# Side-chain substitutions in a minibinder against a BMERB domain-containing protein

The helical face of this target, a BMERB domain-containing protein from Bilateria, sets leucine, valine and phenylalanine among many charged side chains, most of them acidic. A binder has to cover the nonpolar surface without stranding those charges away from water or a partner. The structures and binding changes described here are a computational model's predictions, not observations.

Target sequence: MKSGDQEEEDRCMQKWFALVNEKNALIRRQMQLNLLEKEQDLERRFEMLNEELRGVLQLQDWQKTDAQRSREALLLEELVALVDKRDELVQHLDSQEKAIEEDEMMALATRRQRLPPERNNCKLQ

Starting 65-residue minibinder: NIKKKIERKLKKAKGGSLSYQIRVVKALLKAIISSDFDSEDRKEVINKLIDIVFDVSKKRKKKKQ

The predicted pose of the binder on its target:
């Protein structure tokens, strides 16, 4: 086997690795977009909850019915649950930001070491 | 006085990370739900805890922009 055949195999393998790395980076960015969408949903729920909860809290104790007291307790428990979910999302978002920064650093390194463009003669085997 | 105790815990948490502050606020909210203390102090403390949750949220979004 001549060196020209080995260079073509190396070129195909490097292109394949570059495609896999690009695919993995896109998957991580999609996951971050999903987490950001969930964060926006939680923020809307916090705003709605805050409006209702502060309204009930403005009532004096003698003005509150048993139903309003039960509602206040449920809203406070929901607030705790939303805070817990937000803490979890923040941890995931911080992890994804670090991974995306590493993807960007790898992309810059790949551009500086990029092989010349070549027609795709690789066969899927 | 429960209000003073809560304010002391929040002041201590201010030196920690944003995540730690959120966890302290969560624990204090749970304690308030199970406690039966003066309704004016309860309202003031709950409103303060809600404000801290939103303030921490805004600080995190600001850093990402």

The binder met the target through its second and third helices. Each step was compared with the baseline, the best design up to that point.

## 1. Lys12Ala

Lys12, in the binder's first helix, had no steady contact with the target. Replacing it with alanine left predicted binding unchanged. Alanine made no contact either, so the position probably lay too far away to matter. The starting design remained the baseline.

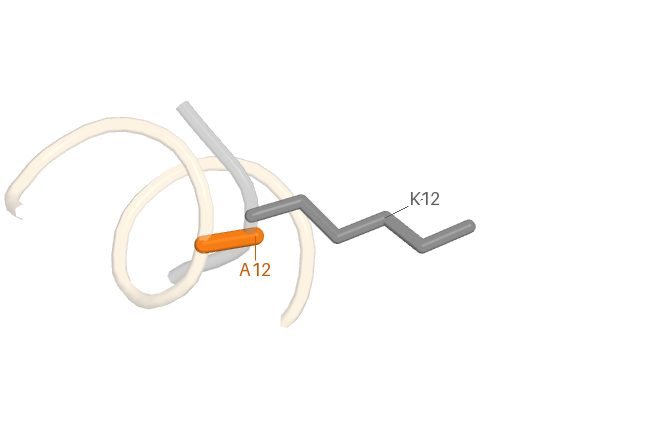
Lys12Ala, with the old side chain gray and the new one orange; target residues, blue in these close-ups, are too distant to be drawn here. In every panel, a dashed line is a polar contact in that particular model; the text goes by what most predictions agree on, which may be fewer bonds.

## 2. Leu29Val and Arg60Glu

In helix 2, binder Leu29 rested against target Leu79 and Val80. In helix 3, Arg60 touched target Val90 and formed a salt bridge with Asp94. Computed binding held level with both substitutions, and neither was kept. Val29 found nonpolar partners in target Leu76 and Val80, while Glu60 sat near the like-charged target Glu39, with no evident net cost.

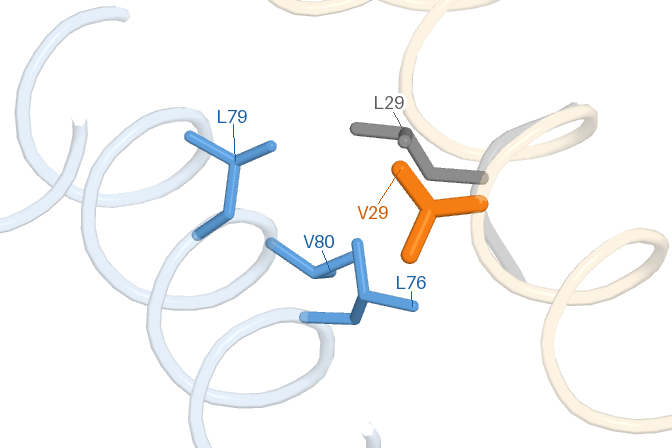
Leu29Val beside target Leu76, Leu79 and Val80.

## 3. Leu49Ile

Binder Leu49, in helix 3, made no lasting contact with the target. Isoleucine there was not expected to alter affinity and was not retained. It also stayed off the interface, and exchanging similar nonpolar side chains presumably disturbed the binder little.

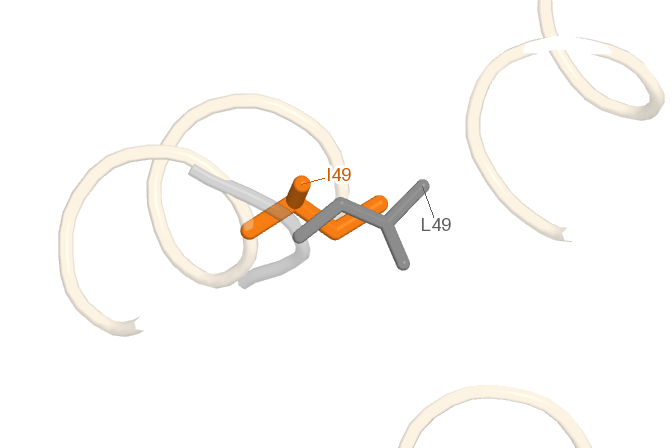
Leu49Ile, with no target residue near enough to draw.

## 4. Ser39Lys and Ile50Leu

Both positions lay in helix 3, where Ser39 grazed target Asp61 and Ile50 nestled against target Leu53, Arg54 and Leu79. Predicted binding was unchanged, so the baseline stood. Leu50 kept the same partners. Lys39 formed a salt bridge with target Asp61 but also approached target Arg69, whose repulsion may have offset it.

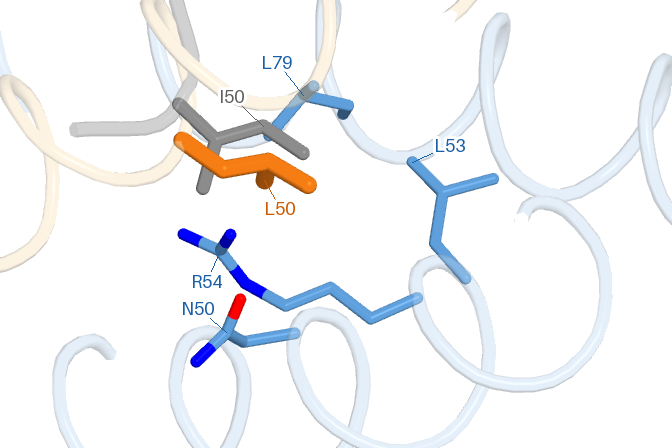
Ile50Leu among target Asn50, Leu53, Arg54 and Leu79.

## 5. Lys30Leu and Lys61Arg

Binder Lys30 leaned on target Val80 from helix 2, and Lys61 formed a salt bridge with target Glu43 from helix 3. The pair made no appreciable difference to computed binding and was set aside. Both contacts survived, probably because leucine stood in for lysine's hydrocarbon stem and arginine preserved the positive charge.

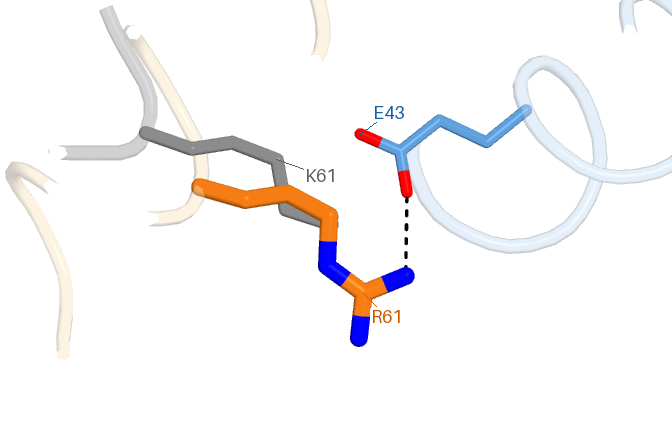
Lys61Arg next to target Glu43.

## 6. Leu29Asp and Phe54Pro

Binder Leu29 covered target Leu79 and Val80, while Phe54, in helix 3, lay across target Phe46, Glu47 and Asn50. Together the substitutions were expected to reduce affinity, and they were discarded. The complex could no longer be modelled reliably. Aspartate brought charge to a nonpolar patch, and proline both removed an aromatic ring and threatened the helix's backbone hydrogen bonding. Either could have been responsible.

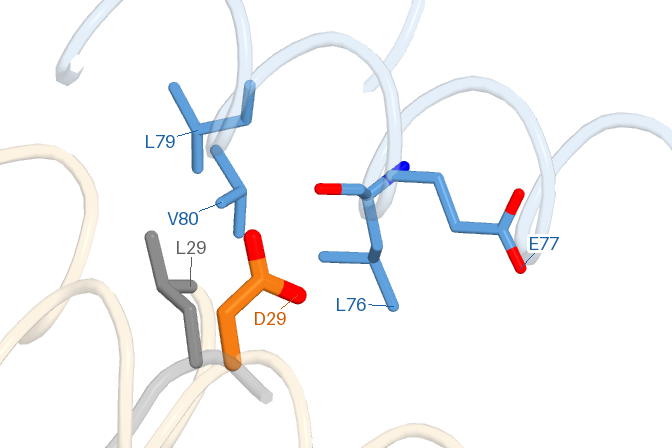
Leu29Asp with target Leu76, Glu77, Leu79 and Val80.

## 7. Ile50Trp and Arg60Phe

Binder Ile50 contacted target Leu53, Arg54 and Leu79, and Arg60 reached target Val90 and Asp94. With aromatic residues at both positions, predicted binding stayed about the same, and the baseline was retained. Trp50 touched target Asn50 instead, and Phe60 met target Leu93. New contacts from helix 2 to target Val83, Arg86 and Val90 may have made up for those lost.

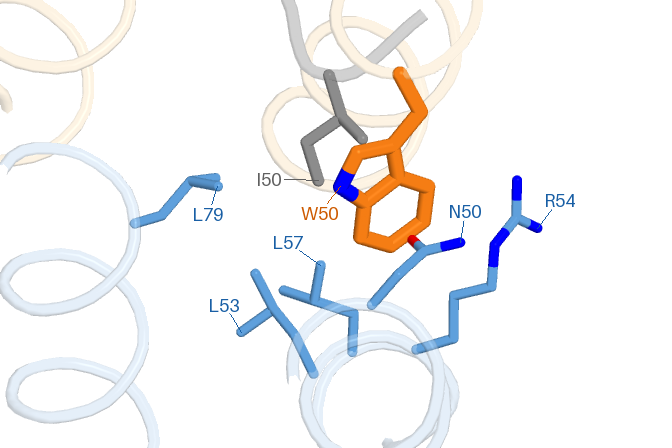
Ile50Trp near target Asn50, Leu53, Arg54, Leu57 and Leu79.

## 8. Ser57Gln

Binder Ser57, in helix 3, made a hydrogen bond to target Arg86. With glutamine, computed binding went up by a large margin, and this design became the baseline. Gln57 lay against both target Glu43 and Arg86, and binder Lys64 gained a salt bridge to target Glu39. The longer, neutral polar side chain probably filled the space between oppositely charged residues while repelling neither.

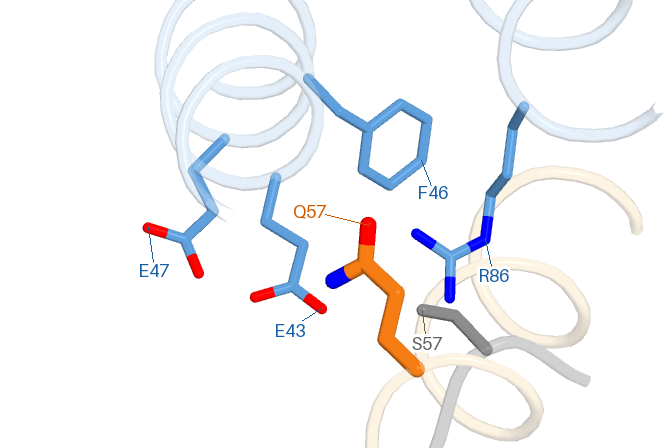
Ser57Gln among target Glu43, Phe46, Glu47 and Arg86.

## 9. Ile46Leu

From helix 3, binder Ile46 touched target Leu57 and Leu76. Predicted binding was reduced with leucine, so isoleucine stayed. Leu46 kept both partners, but contacts shifted elsewhere, with binder Ile22, Lys43 and Ile50 losing some while other residues gained. Leucine's different branching may have altered how the helices sat, though the contacts gave no clear explanation.

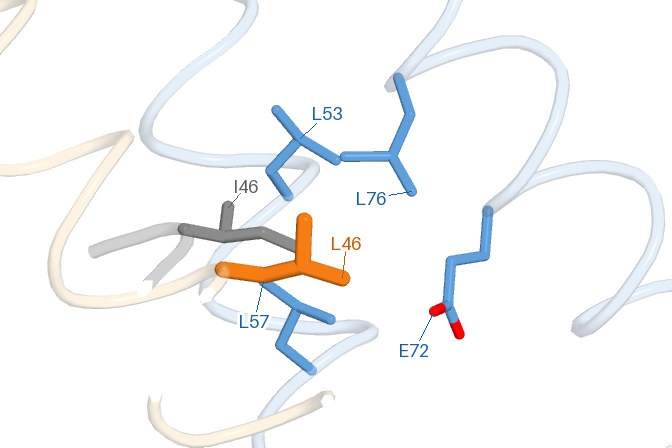
Ile46Leu beside target Leu53, Leu57, Glu72 and Leu76.

## 10. Lys61Leu

In this baseline, binder Lys61 only brushed target Glu43. Computed binding went down when it became leucine, and the substitution was dropped. Leu61 pressed against Glu43 but could offer it no countercharge. Since arginine had been tolerated in step 5, this acidic neighborhood seemed to favor a positive side chain.

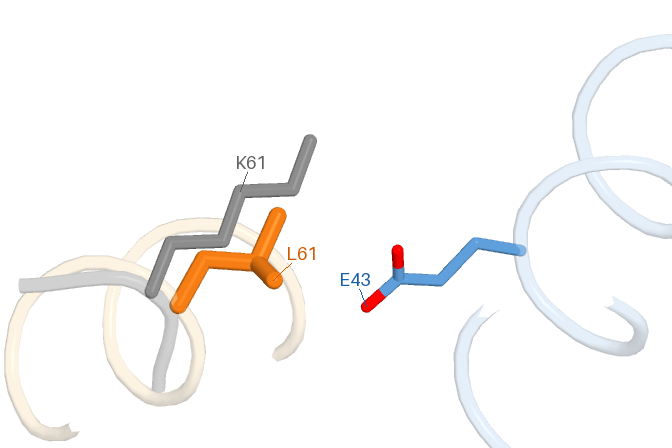
Lys61Leu next to target Glu43.

## 11. Ile22Val and Arg60Glu

Binder Ile22, in helix 2, rested on target Asp87, and Arg60 now formed salt bridges with target Glu39 and Asp94. The combination was expected to reduce affinity sharply and was rejected. The shorter Val22 scarcely reached target Val83 and Asp87. Glu60 paired with target Arg86 but faced the like charge of Glu39. Arg60Glu had been tolerated in step 2, so the loss could have reflected Val22, a greater reliance on Arg60 in this baseline, or both.

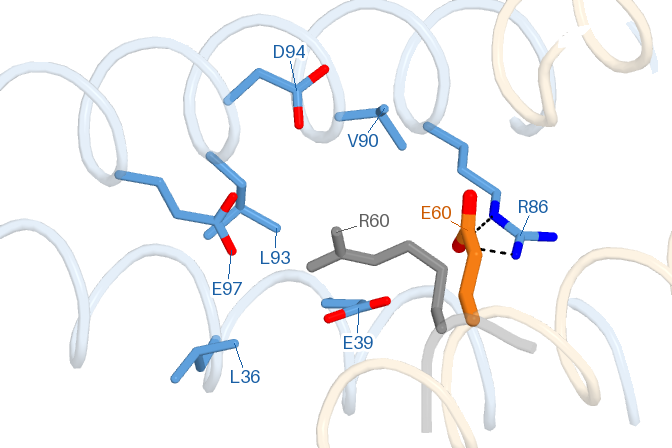
Arg60Glu with target Leu36, Glu39, Arg86, Val90, Leu93, Asp94 and Glu97.

## 12. Asn47Glu

Binder Asn47, in helix 3, lightly touched target Arg54 and Leu57. Glutamate reduced predicted binding and was not kept. It lay against Arg54 without forming a salt bridge, while binder Ile50 lost contact with target Phe46 and Arg54, and binder Arg60 lost its bridge to Glu39. The new side chain may have unsettled its neighbors without gaining a charge pair in return.

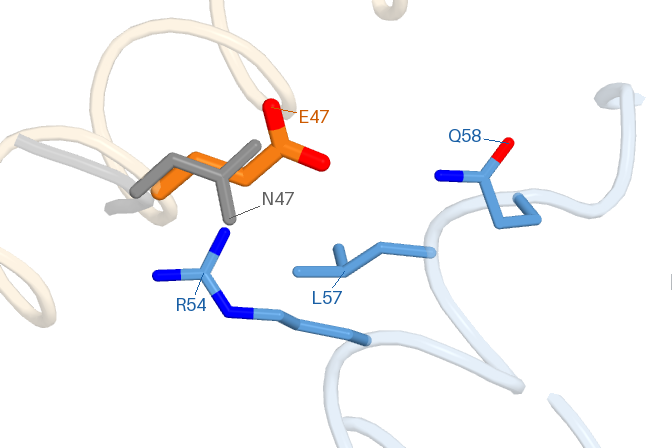
Asn47Glu near target Arg54, Leu57 and Gln58.

## 13. Glu40Asp

Early in helix 3, binder Glu40 made only glancing contact with target Gln60. Shortening it to aspartate left computed binding where it was, and the baseline stayed. Asp40 had no steady partner, suggesting that the original contact had contributed little.

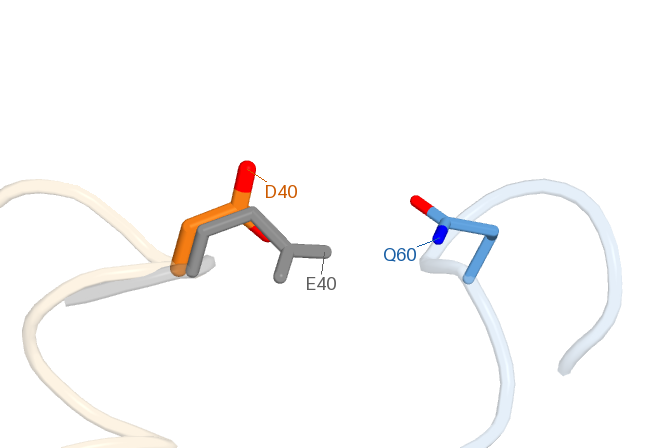
Glu40Asp near target Gln60.

## 14. Lys30Met

Binder Lys30 lay against target Val80. Methionine was expected to leave affinity about the same and was not adopted. Like leucine in step 5, it preserved the contact, which apparently needed only a stretch of nonpolar side chain.

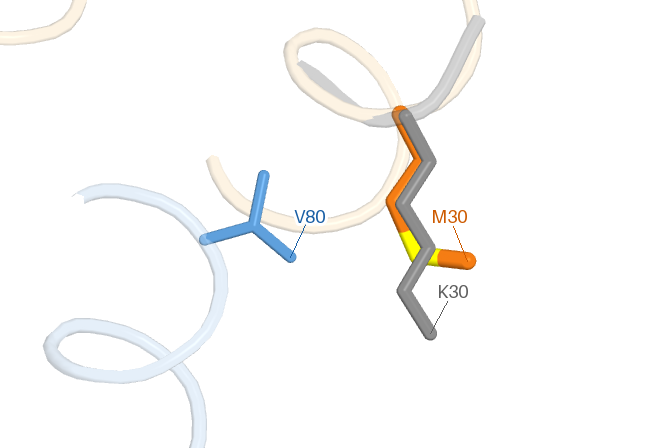
Lys30Met beside target Val80.

## 15. Val53Leu

Binder Val53, in helix 3, touched target Phe46 but had lost contact with Val83 in step 8. Predicted binding was improved by leucine, which was carried forward. The new side chain reached both Phe46 and Val83, probably filling the nonpolar space more completely. Helix 2 gained contacts too: Ile22 with target Val90, Lys26 with target Val83, and Lys30 through a salt bridge with target Asp84.

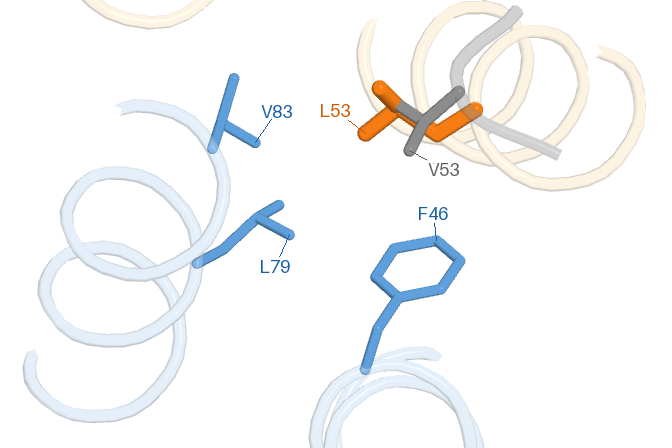
Val53Leu among target Phe46, Leu79 and Val83.

## 16. Arg42Glu

Binder Arg42, in helix 3, formed a salt bridge with target Glu72. Reversing its charge left predicted binding unchanged, and arginine was retained. Glu42 made no steady contact. The bridge lay toward the edge of the site, where water may have weakened its contribution.

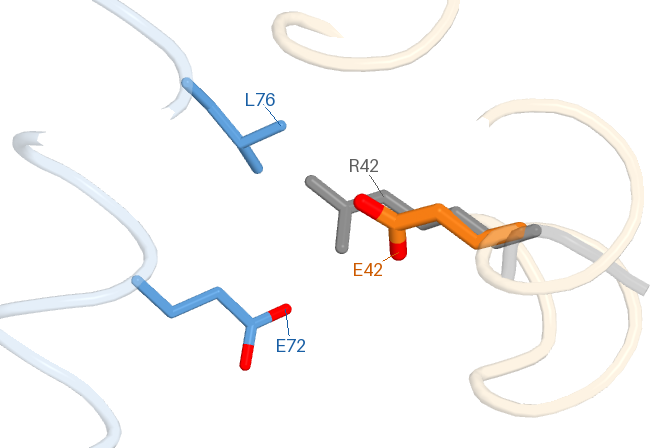
Arg42Glu near target Glu72 and Leu76.

## 17. Arg60Tyr

Binder Arg60 lay against target Val90 and Glu39, forming a salt bridge with the latter. Computed binding went down with tyrosine, which was discarded. Tyr60 touched target Glu39 and Leu93 without that charge pairing, and binder Ser19, Lys26 and Lys30 lost polar contacts to target Asp94, Asp87 and Asp84, respectively. Those losses probably mattered in this baseline, although arginine had been replaceable in the paired substitutions of steps 2 and 7.

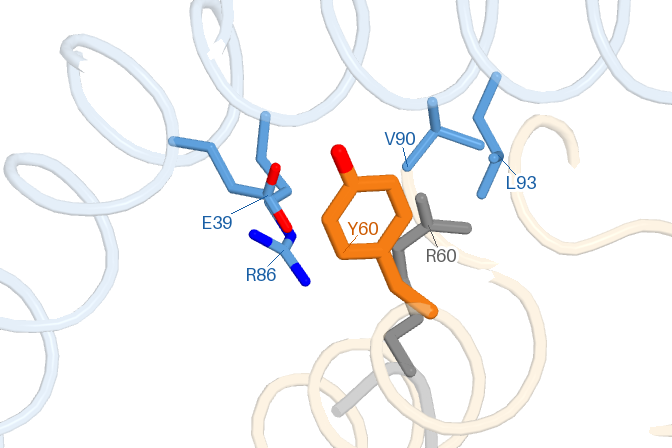
Arg60Tyr with target Glu39, Arg86, Val90 and Leu93.

## 18. Lys26Arg and Lys64Arg

In helix 2, binder Lys26 touched target Val83 and formed salt bridges with Asp84 and Asp87. Near the end of helix 3, binder Lys64 touched target Leu36 and paired with Glu39 and Glu43. The two arginines were together expected to enhance affinity, and both were kept. Each retained its predecessor's partners, while binder Arg23 gained a salt bridge to target Asp87. Arginine's broad guanidinium group may have engaged the paired carboxylates better, but neither substitution was tested alone.

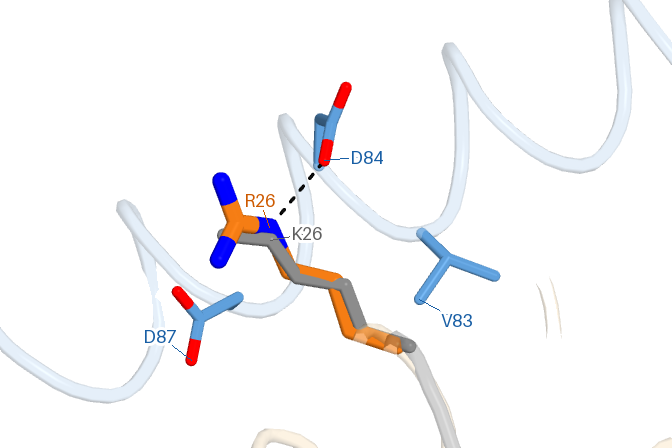
Lys26Arg beside target Val83, Asp84 and Asp87.

## The final design and what the target favored

The best design carried Lys26Arg, Val53Leu, Ser57Gln and Lys64Arg. Its interface was modelled with confidence, and its predicted binding was greatly improved over the start.

Final sequence: NIKKKIERKLKKAKGGSLSYQIRVVRALLKAIISSDFDSEDRKEVINKLIDILFDVQKKRKKKRQ

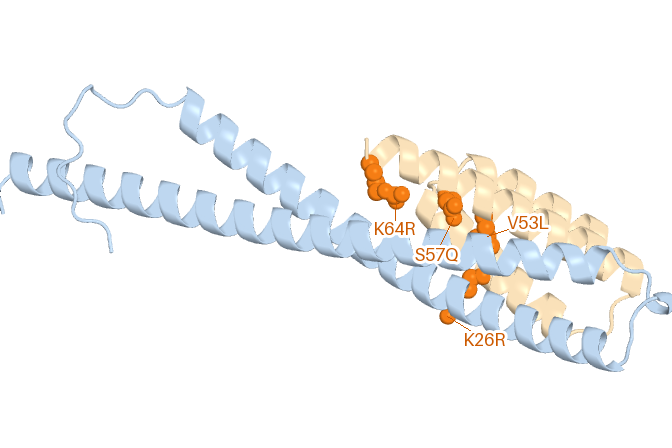
The final complex, with the target pale blue, the binder pale orange and the side chains that differ from the start as orange spheres.

The predictions favored a well-fitted nonpolar center. Binder Leu29, Ile33, Ile46 and Ile50 covered the patch formed by target Leu53, Leu76, Leu79 and Val80, while binder Leu53 and Phe54 met target Phe46. Shape counted: leucine outperformed valine at binder position 53, yet isoleucine outperformed leucine at 46. Beside this center, position 57 favored the reach of glutamine over serine.

Around the center, the predictions favored long, positive side chains. Binder Arg23 and Arg26 served the acidic patch at target Asp84 and Asp87, and binder Arg60, Lys61 and Arg64 served the one at target Glu39, Glu43 and Glu47. Binder positions 12, 30, 40, 42 and 49 tolerated the replacements tried.

The computed results argued against leucine at binder position 61, tyrosine at 60 and glutamate at 47, as well as the combinations of Asp29 with Pro54 and Val22 with Glu60. A nearby opposite charge was not enough to justify a substitution, and the modelled gains came from extending or refining side chains that already faced suitable partners.